Client: Which surface of the target does this binder cover?

Consultant: The target is allene-oxide cyclase from Polyangiaceae, and the 64-residue helical minibinder lies across several of its strands and the neighbouring loops, one of them rich in proline. All structures and binding changes here are computed predictions, not measurements.

Client: Here is the target sequence: MRRAFLMVCLAASTTLVGCGDESNGQPAPDYVRKIIELVEHVENETVTHTDAEKVDSVGDILTFANPVFDKANAKQVATDQGYCIRTEVGKSWECEWTMFLADGQITVAGPFFDTEESELAITGGTGAYVQASGEMYLGFRDVPPPKVEYDFVYHVIVPY

And the starting binder: QTFEFEEDDPDNRPIFLEAVDYLYQHEGLTATQMFRFRRKGLAADDDDEMNRLIDLLLAFVAAQ

With that as the baseline, what does Y24->I in the binder's first helix do?

Consultant: Computed binding goes down. Y24 hydrogen bonds to target H49 and rests against both H49 and V55. With isoleucine, the binder has no reliable placement, so its contacts are unknown.

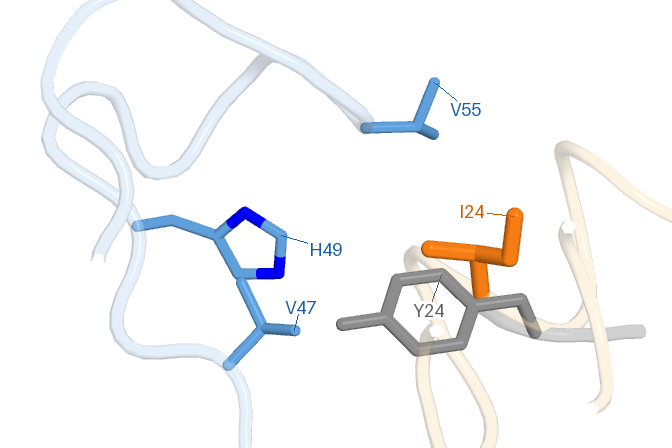
Y24->I, with the old side chain in gray, the new one in orange, and target V47, H49 and V55 in blue. Throughout, dashed lines are the polar contacts of just the one model drawn; the description keeps to bonds found in a majority of the models.

Client: And Y24->E?

Consultant: This design is expected to be a weaker binder. A negative charge replaces the ring that meets target H49 and V55, and the pose becomes uncertain.

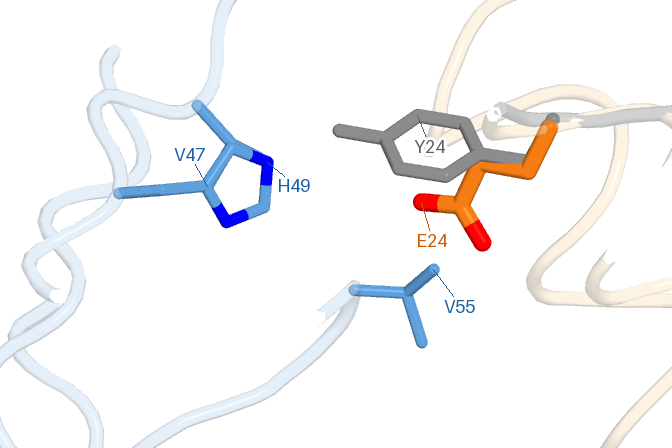
Y24->E, laid onto the baseline pose beside target V47, H49 and V55.

Client: What about Y24->F?

Consultant: It is also a poorer predicted binder. Phenylalanine keeps the ring but lacks the hydroxyl, so losing the hydrogen bond to target H49 may matter in this baseline. Without a dependable pose, that remains a guess.

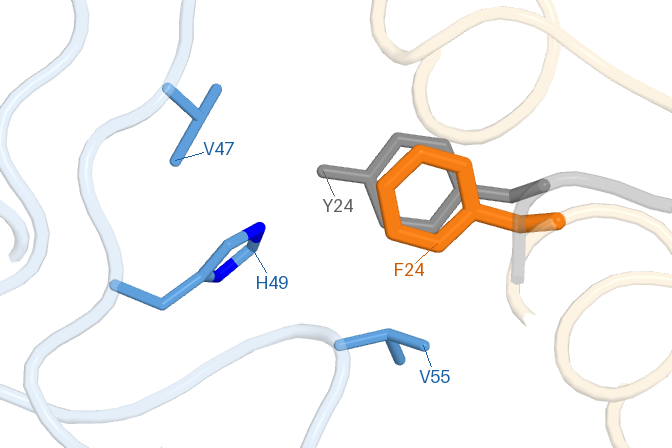
Y24->F near target V47, H49 and V55.

Client: How does T32->F, in the second helix, fare?

Consultant: Computed binding stays about level. Both residues touch target V42, E45 and V148 and make a backbone hydrogen bond to E45. Phenylalanine gives up threonine's side-chain bond to E45 but reaches target L62, perhaps an even trade. The baseline keeps T32.

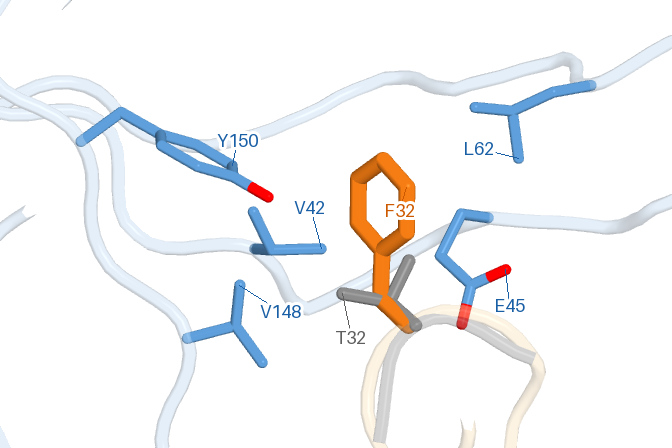
T32->F among target V42, E45, L62, V148 and Y150.

Client: And F37->W, further along that helix?

Consultant: Predicted binding hardly moves, so F37 stays. Phenylalanine lies against target P145 and P146, whereas tryptophan meets only P145, and binder L56 loses its own contact with that proline.

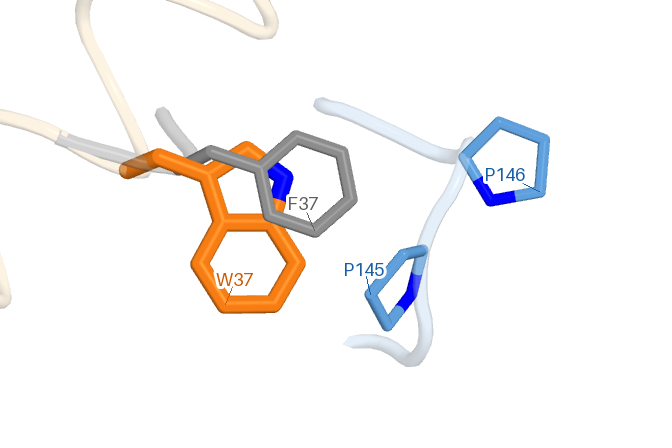
F37->W beside target P145 and P146.

Client: What happens with Q33->Y?

Consultant: The result is a poorer predicted binder. Q33, in the second helix, leans on target P146. A bulky ring may fit badly there, but the complex is too uncertain to tell.

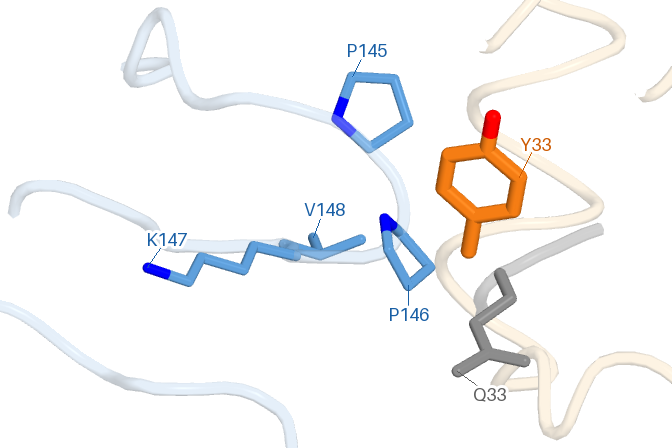
Q33->Y with target P145, P146, K147 and V148.

Client: What does A31->D do at the start of that helix?

Consultant: Computed binding drops. Alanine's methyl group touches target V47, and the aspartate design finds no convincing position. Putting a charge against a nonpolar side chain is a plausible cause.

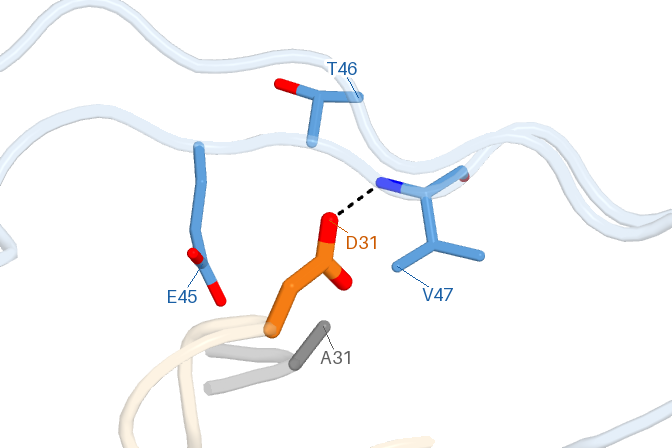
A31->D near target E45, T46 and V47.

Client: And R39->P?

Consultant: A weaker binder is expected. R39 lies along target T115 and F140, while the proline design cannot be placed with confidence. Proline lacks both arginine's reach and a backbone amide hydrogen, so it may also disturb the second helix.

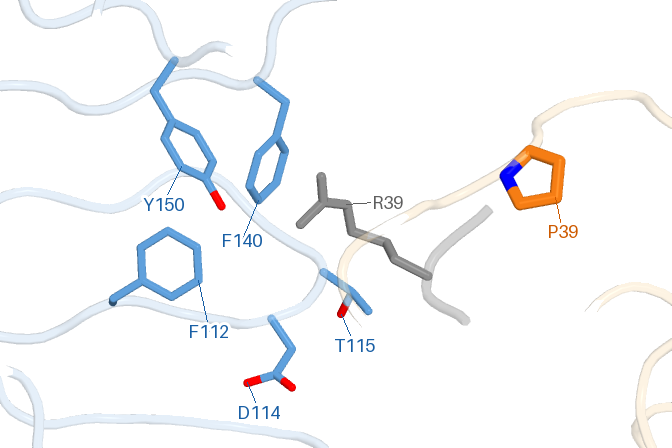
R39->P, laid onto the baseline pose near target F112, T115 and F140.

Client: How about L56->I in the third helix?

Consultant: There is little change in computed binding. Either side chain contacts target P145, which appears to accept both nonpolar shapes. The starting design is still the baseline.

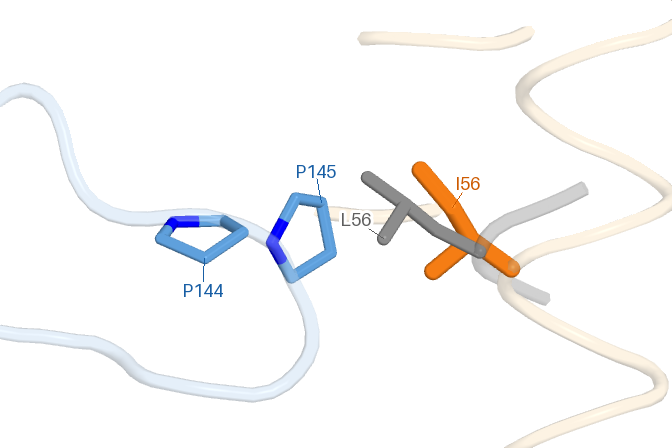
L56->I beside target P144 and P145.

Client: What comes of R36->A in the second helix?

Consultant: Computed binding goes up, and this design becomes the baseline. Arginine hydrogen bonds to the backbone of target V143 and touches P145 and V148. Alanine instead sits against P145 and P146, and binder K40 and L53 now reach P145 too, although binder A31 leaves target V47. The small side chain probably lets the proline loop settle closer, outweighing the lost hydrogen bond.

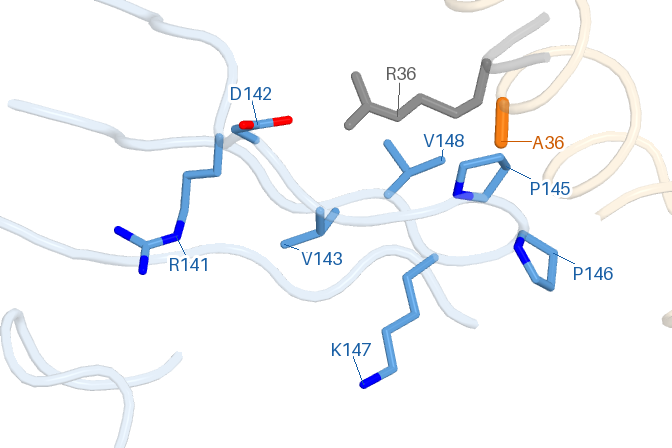
R36->A with target V143, P145, P146 and V148.

Client: From there, what does A36->P do?

Consultant: It gives a poorer predicted binder, so alanine stays. Proline keeps target P145 and P146 and adds V148, but binder K40 loses its salt bridge to target D142. Binder T32 also swaps its hold on the side chain of target E45 for a bond to that residue's backbone. Proline may distort the helix enough to unsettle these polar contacts.

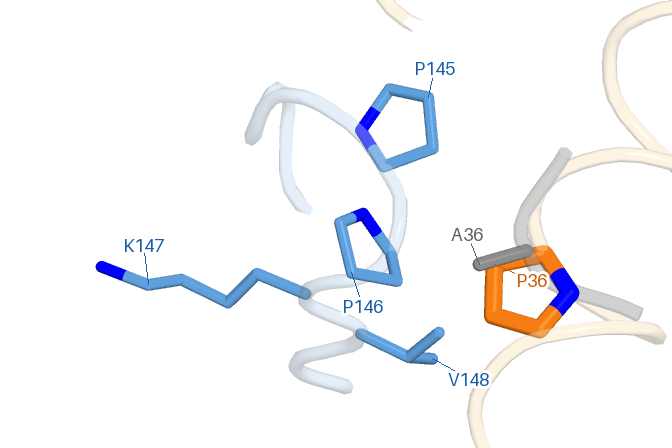
A36->P beside target P145, P146, K147 and V148.

Client: And Q25->I in the first helix?

Consultant: Expected binding is much the same. Glutamine and isoleucine both rest on target V55, so a more hydrophobic side chain brings no evident benefit. Q25 is retained.

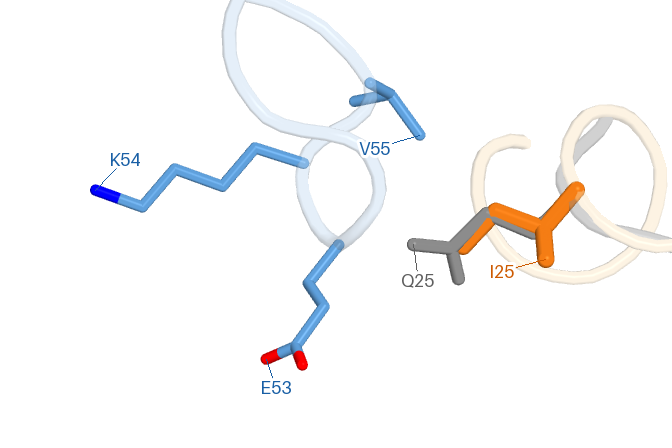
Q25->I near target E53, K54 and V55.

Client: What about L53->E in the third helix?

Consultant: Computed binding falls. Leucine presses against target P145, whereas glutamate only grazes it, and binder A36 loses that contact as well. The proline ring likely prefers a nonpolar neighbour to a charged one.

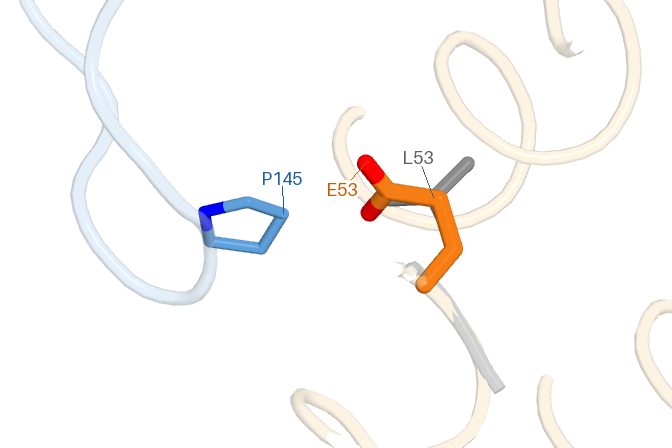
L53->E beside target P145.

Client: How does F37->Y compare?

Consultant: It is about as good a predicted binder as the baseline, which stands. Tyrosine keeps the contacts with target P145 and P146, and binder K40 gains a hydrogen bond to the backbone of target V143. Each aromatic ring tried here seems to serve, consistent with the way such rings stack on proline.

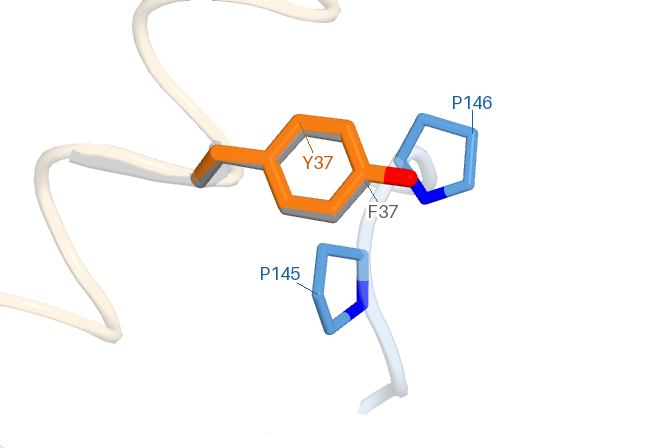
F37->Y with target P145 and P146.

Client: And Y24->S?

Consultant: Computed binding is roughly unchanged, and Y24 stays. Serine keeps target V55 but loses H49 altogether. Elsewhere, binder A31 regains target V47 and binder L42 meets target T115, while binder R38 comes near the like charge of target R86. The contacts do not explain why serine is tolerated when the other replacements are not, though this baseline differs by carrying A36.

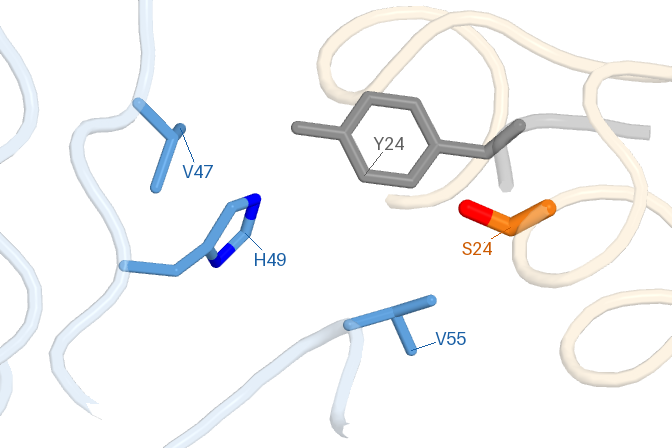
Y24->S near target V47, H49 and V55.

Client: What does F35->S, in the second helix, do?

Consultant: This design is expected to be a far stronger binder, and it becomes the baseline. Phenylalanine lies against target V47 and W93; serine instead hydrogen bonds to the backbone of target D114, and the binder shifts. Its Y24 now meets target D56, and its Q25 and E27 reach target K54. In exchange, D21 and Y24 leave target V55, and Y24 loses its hydrogen bond to H49. Removing the ring may allow a better overall fit, so the gain need not come from serine's bond alone.

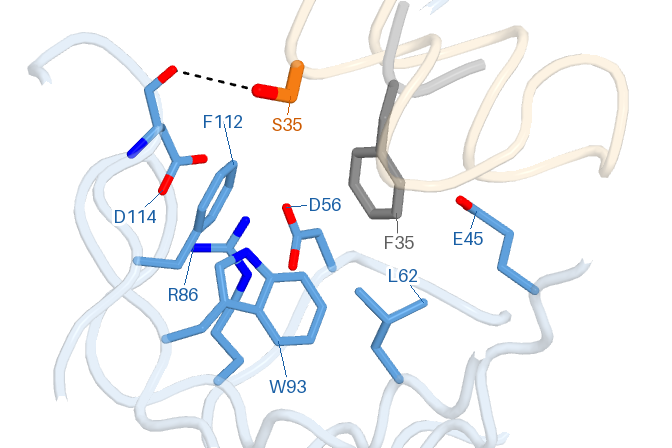
F35->S among target E45, D56, W93, F112 and D114.

Client: And F60->W in the third helix?

Consultant: Predicted binding holds about steady, so F60 remains. Either ring covers target P146. Binder E27 loses its salt bridge to target K54 and binder T30 its hydrogen bond to target E45, which suggests that neither is essential.

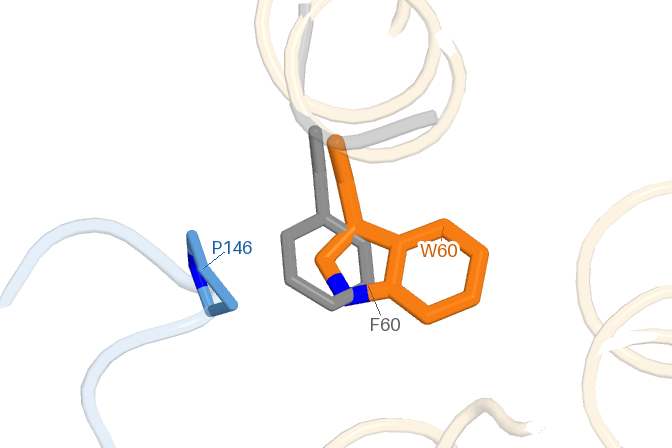
F60->W beside target P146.

Client: Which design ranks highest overall?

Consultant: The one carrying F35->S/R36->A, a far better predicted binder than the start, with a confidently modelled interface. Its sequence is: QTFEFEEDDPDNRPIFLEAVDYLYQHEGLTATQMSAFRRKGLAADDDDEMNRLIDLLLAFVAAQ

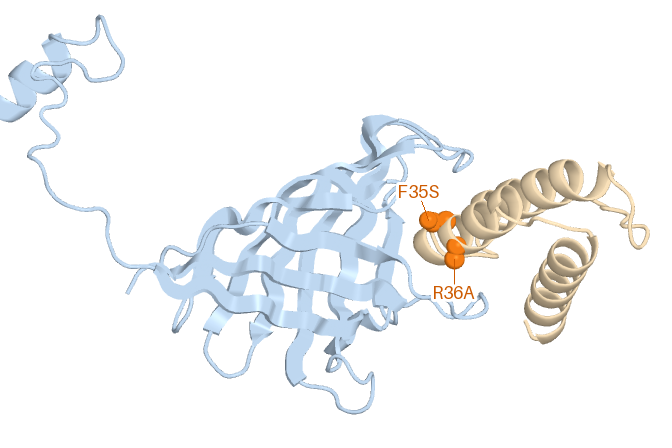
The whole complex, with the target in pale blue, the binder in pale orange and the F35->S/R36->A side chains as orange spheres.

Client: So what does this target want from a binder?

Consultant: The predictions favor small side chains in the middle of the second helix: serine at 35, bonding to the backbone of target D114, and alanine at 36. Nearby, binder A31 and T32 hydrogen bond to target E45, the long R39 lies on target T115 and F140, and the positive K40 pairs with target D142.

They also favor nonpolar cover for target P145 and P146, with aromatic rings at binder positions 37 and 60 and leucine or isoleucine at 56. From the first helix, Y24 meets target H49 and D56, and Q25 engages target E53 to V55.

They weigh against proline at binder positions 36 or 39, acidic residues at 31 or 53, and tyrosine at 33. Position 24 calls for care: isoleucine, glutamate and phenylalanine lower computed binding in the starting design, while serine is tolerated alongside A36.